The target is a cyclic nucleotide-binding domain protein. Its binding site is mostly helical, a stretch of nonpolar side chains mixed with polar and charged ones and bordered by loops and a strand. All structures and outcomes described here are computed predictions, and none has been measured.

Target sequence: MPIPPVPVFQGITEQEWAQMAAACPMSRRLYEKGQTIFRQGDPAREMGVVLSGAVHIESVDLWGHRTLLSRVGPGQVFGETYALTGGPLLVDAVAAEDCEILAIRLGALLGENHAGASWQGKLLRNLVSIFAGKNRALSHRIFCTSPKTIRGRLVTYLSAQALEQGSSSFSIPFDRQQLADYLGVDRSALSKELGRMRDEGLLETRKNHFLLHRLGEGDS

Starting minibinder, 66 residues: SYEPLTFEELLEKVKEVRENAEGKTKDDVLFEVNSLVIQFALTFLKYGSGTGKQLREAIKHLDPIQ

Folding the sequences together gives this model.
Amino acid sequence: MPIPPVPVFQGITEQEWAQMAAACPMSRRLYEKGQTIFRQGDPAREMGVVLSGAVHIESVDLWGHRTLLSRVGPGQVFGETYALTGGPLLVDAVAAEDCEILAIRLGALLGENHAGASWQGKLLRNLVSIFAGKNRALSHRIFCTSPKTIRGRLVTYLSAQALEQGSSSFSIPFDRQQLADYLGVDRSALSKELGRMRDEGLLETRKNHFLLHRLGEGDS
Amino acid sequence: SYEPLTFEELLEKVKEVRENAEGKTKDDVLFEVNSLVIQFALTFLKYGSGTGKQLREAIKHLDPIQ
Repeated sequence: MPIPPVPVFQGITEQEWAQMAAACPMSRRLYEKGQTIFRQGDPAREMGVVLSGAVHIESVDLWGHRTLLSRVGPGQVFGETYALTGGPLLVDAVAAEDCEILAIRLGALLGENHAGASWQGKLLRNLVSIFAGKNRALSHRIFCTSPKTIRGRLVTYLSAQALEQGSSSFSIPFDRQQLADYLGVDRSALSKELGRMRDEGLLETRKNHFLLHRLGEGDS
Repeated sequence: SYEPLTFEELLEKVKEVRENAEGKTKDDVLFEVNSLVIQFALTFLKYGSGTGKQLREAIKHLDPIQ
């Protein structure tokens, strides 16, 4: 199996890849949309790497109500913290579309018996970079939910996306319900506010795509 | 981010953050804890202080919601 061109394996050589595979077998798995990849309550041993498609991280309460916590796309990882602890999963990982996942026993690869191996140091550095990116995303969510109005949260989020992506035309990793959940607002009210912003000429949007014209007071 | 952080210092600071959470949201507390874990991980990688076991223990403090 060739090295997947994904951030968690950045800088891993073919020889190091072979050493990793010998240390702990890695599995490619196919999932159809809606299939559960990781089930809440199960002991976790594996991190997932999304090779294609997408995965939803969801929490399920006692009444079966599901809350979308995150969407994981190609090149991204999920379940990495649980894979290191082995503790029970507090979330489901569900295929958001047909996807291919590389399953990795991360705890085994990072064990003391491999301390000093060059690939372990690289893997750890790549994971720290990934952790830092996820923490920056948490910081962005905190920042985006500080305004009290739906428009305030939308302007904050969309302005940050435009700056991050270097363009006033961009896609986001959320559909309308996911964006509403991310911003902590009602989905119907979000759609109404986006409609008002469109009518005011502030933006255009279709599905997950946005074109910002002027966000009015955002840069005062 | 520049400052070295030992595993013992990480645990101490995480405890302080959680004990002094008055007036902070859950997300603010989690961000502060996650930042400390990342600082420890960077110290581990730069200076070699600590162990993989300690890194795994530190990661238990990360917010698994992405």

The binder's second helix lies along the target from L124 to I142. Its third helix meets target T81, L84 and T85, and its tail loop reaches target Y82 and L69. Each round makes a substitution in the working design, the best so far, and is judged against it.

Q: In round 1, what would you expect if N34M were applied to the binder?

A: Expect weaker binding. N34, in the second helix, rests against target N135 and hydrogen-bonds to it. With methionine, the binder cannot be placed reliably on the target. Methionine lacks asparagine's amide, so losing that polar pairing is a likely cause. N34 stays.

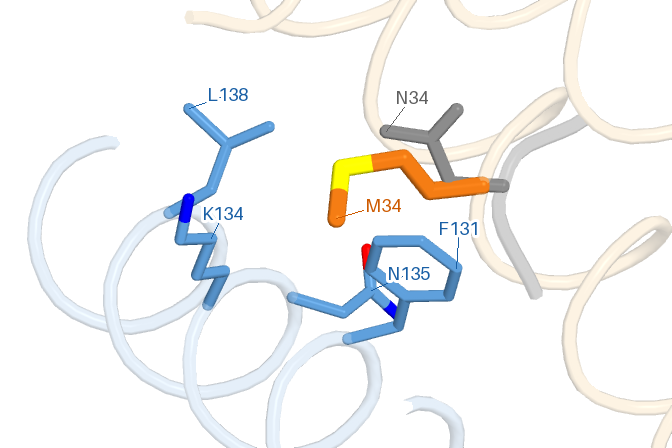
N34M near target F131, K134, N135 and L138, with the old side chain gray, the new one orange and target residues blue. These views use one predicted model apiece and draw its polar contacts as dashes; the text counts only contacts that most of the models share.

Q: If I59K were adopted in round 2, would it be worth keeping?

A: No, predicted binding declines. I59, in the third helix, nestles against target T81, L84 and F131, whereas the lysine variant has no dependable docking position. Burying a charge in this largely nonpolar patch is probably costly.

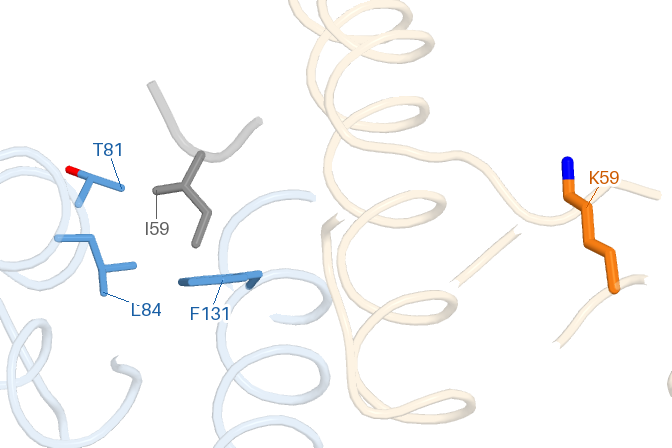
I59K laid onto the earlier design's pose, beside target T81, L84 and F131.

Q: Any binding penalty from A41V in round 3?

A: None is predicted, and no bonus either. A41, in the second helix, touches target V128, and the larger valine also reaches L124. Binder R56 gains a salt bridge to target E112, but binder N34 lets go of target N135 and binder F44 leaves target L124. The gains and losses seem to cancel, and A41 stays.

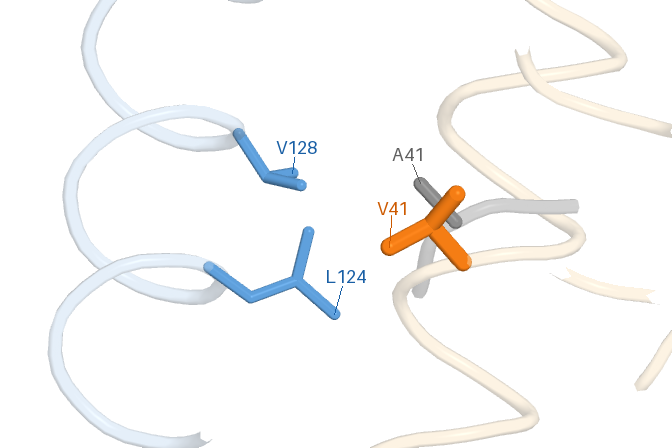
A41V beside target L124 and V128.

Q: Is F31H, in round 4, a gain-of-affinity substitution?

A: No, computed affinity is about the same. F31, in the second helix, lies against target N135 and S139. Histidine keeps those contacts and adds L138 and I142, while binder F44 loses target L124. One flat ring can apparently stand in for another here, and the working design keeps F31.

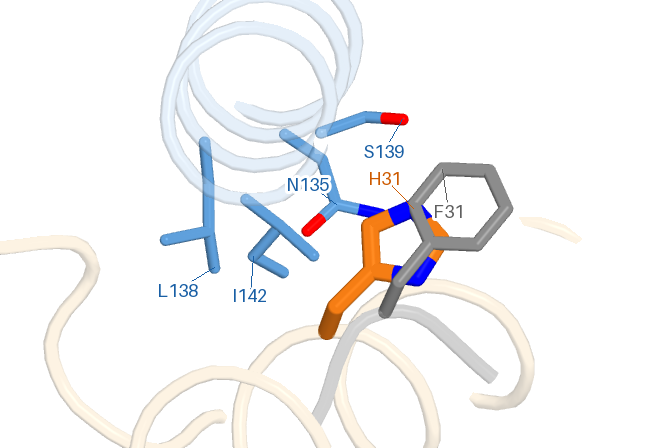
F31H beside target N135, L138, S139 and I142.

Q: Could you tell me whether I65Y, in round 5, tends to improve or spoil binding?

A: It is predicted to improve it. In the tail loop, I65 touches only target L69, while tyrosine spreads across L69, L90 and V91. The backbone of binder P64 also gains a hydrogen bond to target Y82, although binder F44 and I59 lose touch with target L124 and T81, respectively. The broad ring plausibly anchors the tail by covering more nonpolar surface. I65Y joins the working design.

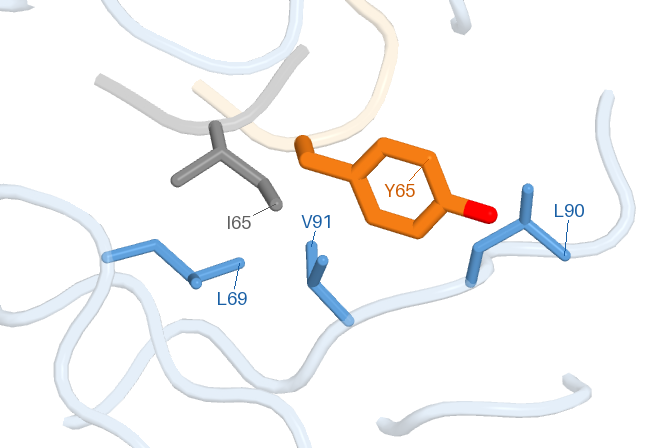
I65Y beside target L69, L90 and V91.

Q: Assume S35H is introduced in round 6. Is binding predicted to drop?

A: Yes, it is predicted to drop. S35, in the second helix, hydrogen-bonds to target N135, which histidine only grazes. A new hydrogen bond from the backbone of binder F31 to target N135 does not appear to compensate. Serine's short reach probably suits this close approach better than a bulky ring does, and S35 stays.

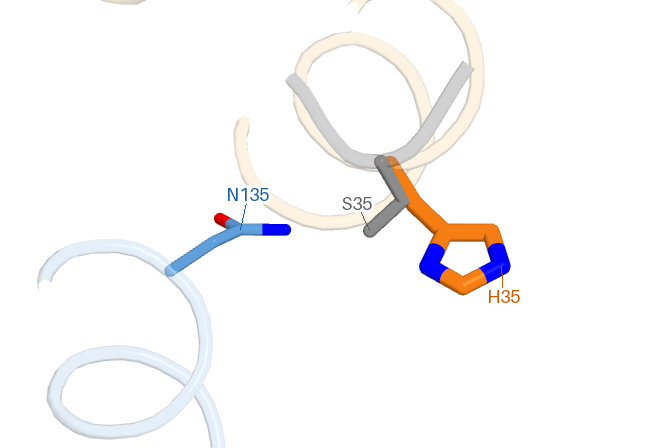
S35H beside target N135.

Q: What would you expect from applying K46D in round 7?

A: Expect much stronger binding. K46, in the second helix, has no lasting partner on the target, whereas aspartate forms a salt bridge with target R125. Binder R56 also gains a hydrogen bond to the backbone of target G107, and binder I59 regains target T81. Reversing the charge likely turns repulsion from the arginine into attraction. The working design now carries K46D/I65Y.

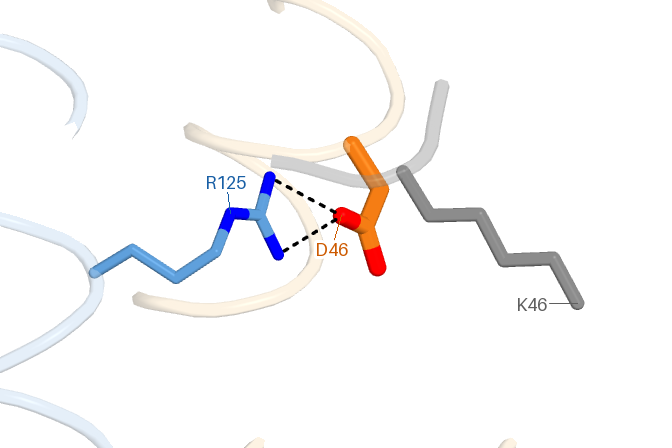
K46D beside target R125.

Q: Would Y65F, in round 8, be worth keeping for binding purposes?

A: No, modelled binding declines sharply. Y65 covers target L69, L90 and V91, but with phenylalanine no trustworthy arrangement of the complex emerges. Only a hydroxyl has been removed, and it has no identified hydrogen bond to the target, so the contacts do not explain so large a loss. Y65 stays.

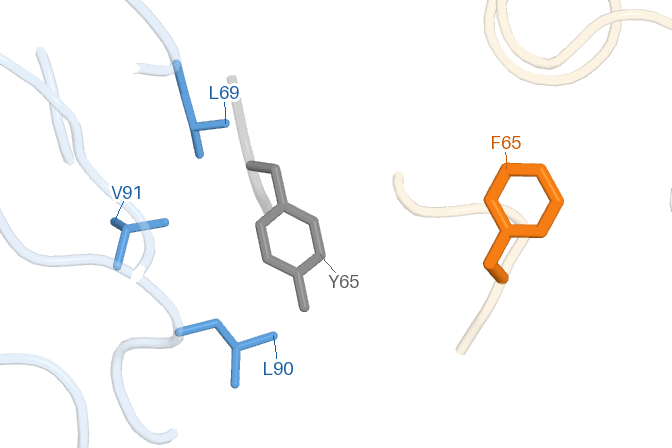
Y65F laid onto the earlier design's pose, beside target L69, L90 and V91.

Q: Any binding penalty from P64N in round 9?

A: Yes, a large one is predicted. P64, in the tail loop, sits against target Y82 and L90, and its backbone hydrogen-bonds to Y82. With asparagine, the binder's placement becomes uncertain. Proline offers a nonpolar ring and restricts the backbone, so it may hold the tail in shape for binder Y65. P64 is retained.

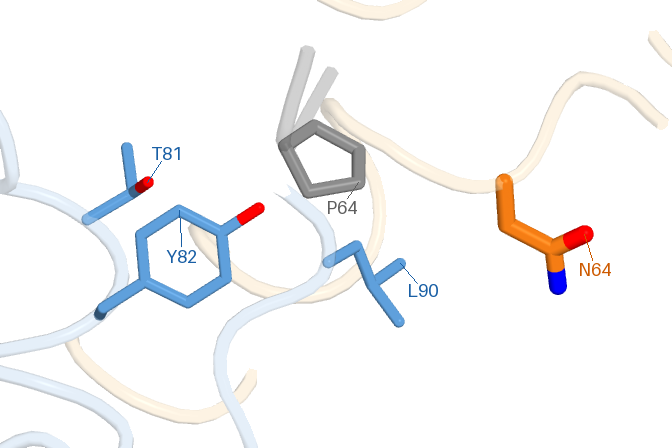
P64N laid onto the earlier design's pose, beside target T81, Y82 and L90.

Q: Does F31A bring a gain in affinity in round 10?

A: No, it reduces predicted affinity. In the current working design, F31 spans target N135, L138, S139 and I142. Alanine keeps only the contact with L138 and makes a backbone hydrogen bond to N135. Binder D27 also loses a salt bridge to target R141. Since histidine is tolerated in round 4, this position seems to need the bulk of a ring. F31 stays.

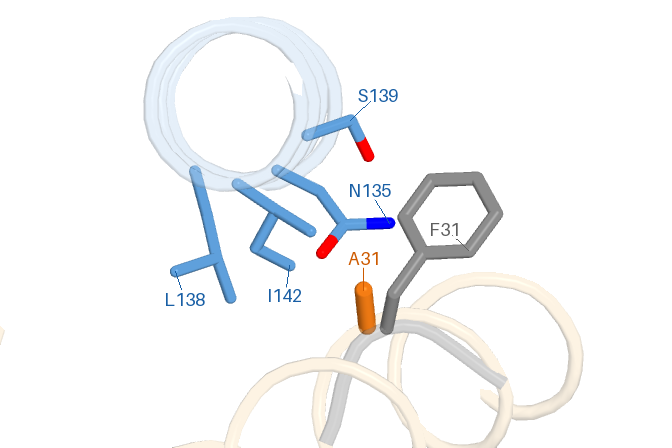
F31A beside target N135, L138, S139 and I142.

Q: Could you say whether G52K improves or spoils binding in round 11?

A: It improves computed binding. G52, in the third helix, only brushes target E112, while lysine lies against target L110. The nearby glutamate might favor a positive charge, but no salt bridge appears, so the more direct inference is that lysine's long hydrocarbon stem supplies packing that glycine cannot. The working design becomes K46D/G52K/I65Y.

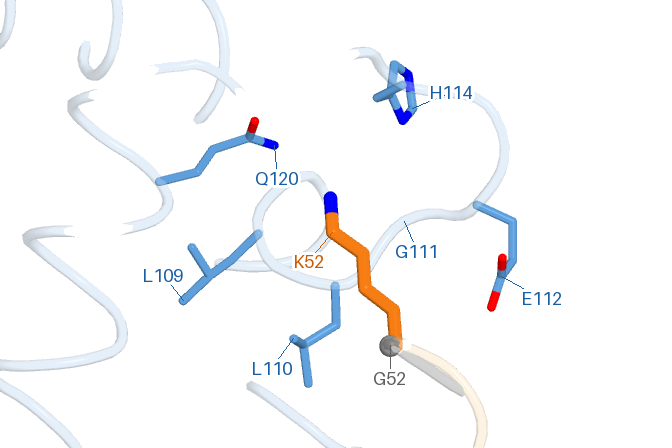
G52K near target L109, L110, G111, E112, H114 and Q120.

Q: Suppose round 12 introduces L62E. Is binding predicted to drop?

A: Yes, it is predicted to drop steeply. L62, in the tail loop, rests on target T81 and F131. With glutamate, the binder docks differently, and the new side chain merely skims target S139. As with I59K, the patch around target F131 seems to reject a charge. L62 stays.

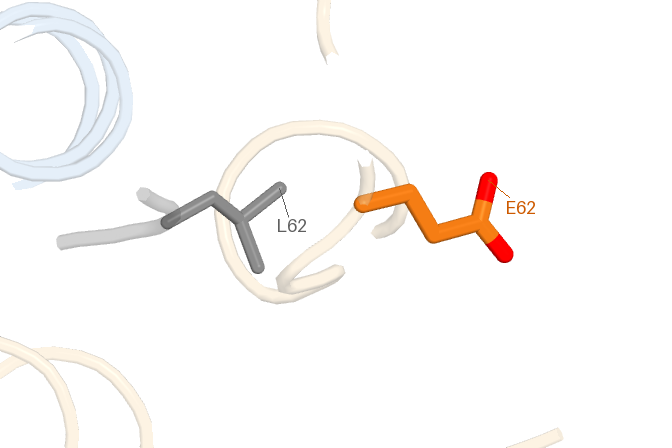
L62E, with the old binder laid onto the new pose.

Q: What would you expect if L30S were applied in round 13?

A: Expect weaker binding. L30, in the second helix, leans on target L138, while serine hardly reaches L138 or N135. Other contacts shift too: binder K52 gains a hydrogen bond to the backbone of target A115, and binder I59 loses target T81 and T85. The lost nonpolar packing probably outweighs the gains, and L30 remains.

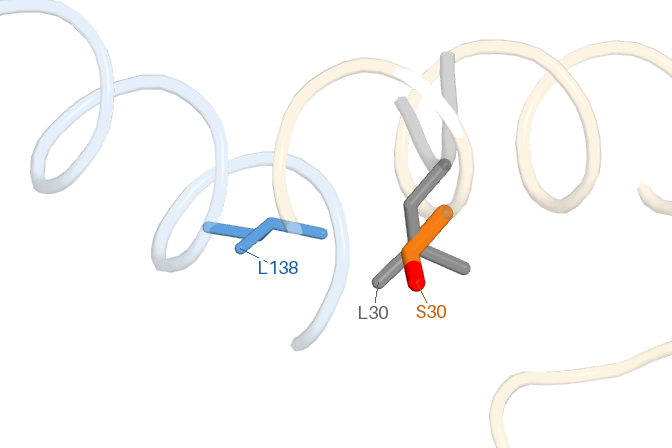
L30S beside target L138.

Q: If K53E were adopted in round 14, would it be worth keeping?

A: Not especially, as predicted binding barely changes. K53, in the third helix, has only a glancing contact with target E112, and glutamate finds no consistent partner. This position is likely too peripheral for its charge to matter much. K53 stays.

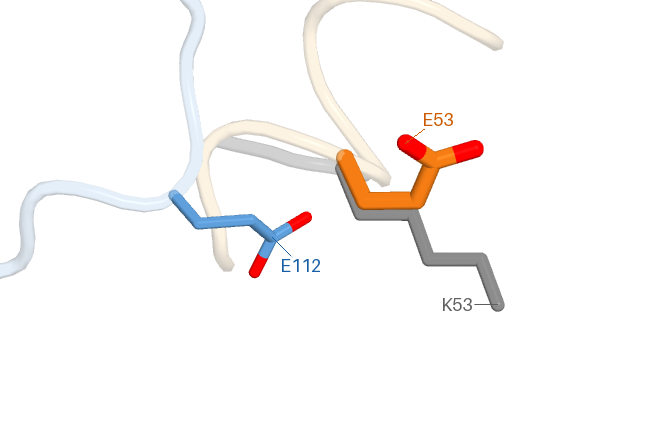
K53E near target E112.

Q: Any binding penalty from Q66F in round 15?

A: The prediction shows neither penalty nor bonus. Q66, at the tip of the tail, scarcely meets target K134, whereas phenylalanine settles against F131, K134 and N135. Meanwhile binder L30, L62 and Y65 lose contact with target L138, T81 and L90, respectively. The new packing seems to come at the expense of the old, and Q66 stays.

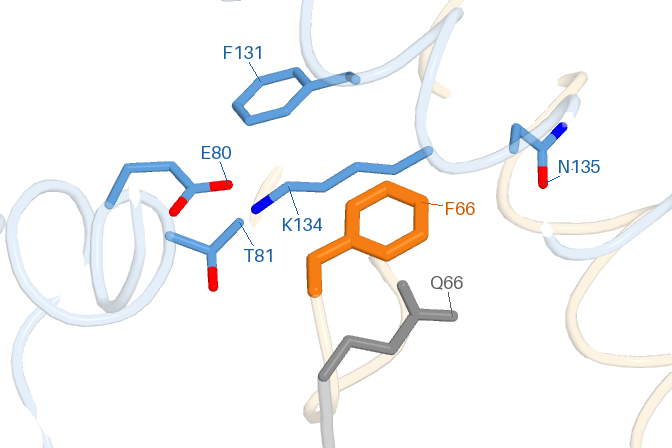
Q66F near target E80, T81, F131, K134 and N135.

The best design overall is K46D/G52K/I65Y. It is predicted to bind far better than the start, with a confidently modelled interface.

Final sequence: SYEPLTFEELLEKVKEVRENAEGKTKDDVLFEVNSLVIQFALTFLDYGSGTKKQLREAIKHLDPYQ

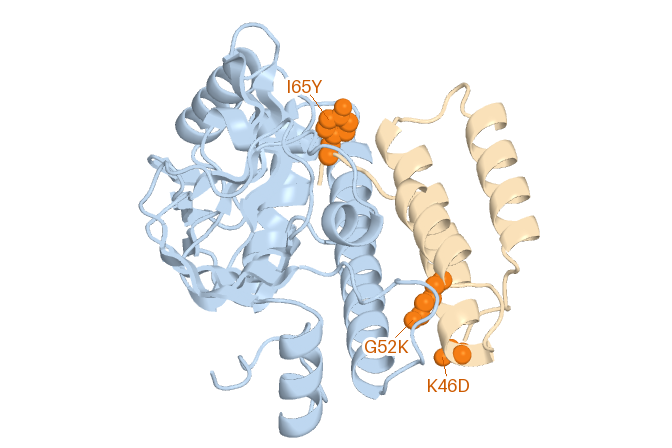
The whole final complex, with the target pale blue, the binder pale orange and the K46D/G52K/I65Y side chains as orange spheres.

The predictions favor a binder with a nonpolar center and well-placed polar partners around it. Binder I38, A41, L42, F44, L45 and L55 cover the target helix from L124 to A132, although only position 41 is varied here, and it accepts alanine or valine. Binder I59 and L62 supply nonpolar side chains for target T81 and F131. Toward target L138, the predictions prefer leucine at binder position 30 and a ring at 31, while target N135 is best served by the small hydrogen-bonding side chains of binder N34 and S35.

At the edges, they favor an acidic residue at binder position 46 facing target R125, lysine at 52 reaching target L110, and proline at 64 followed by tyrosine at 65 for target Y82, L69, L90 and V91. They argue against charge at binder positions 59 and 62, small side chains at 30 and 31, giving up the hydrogen bonds at 34 and 35, asparagine at 64, and even the modest change to phenylalanine at 65. Added contacts, as at binder positions 41 and 66, bring no clear predicted benefit when comparable ones are lost elsewhere.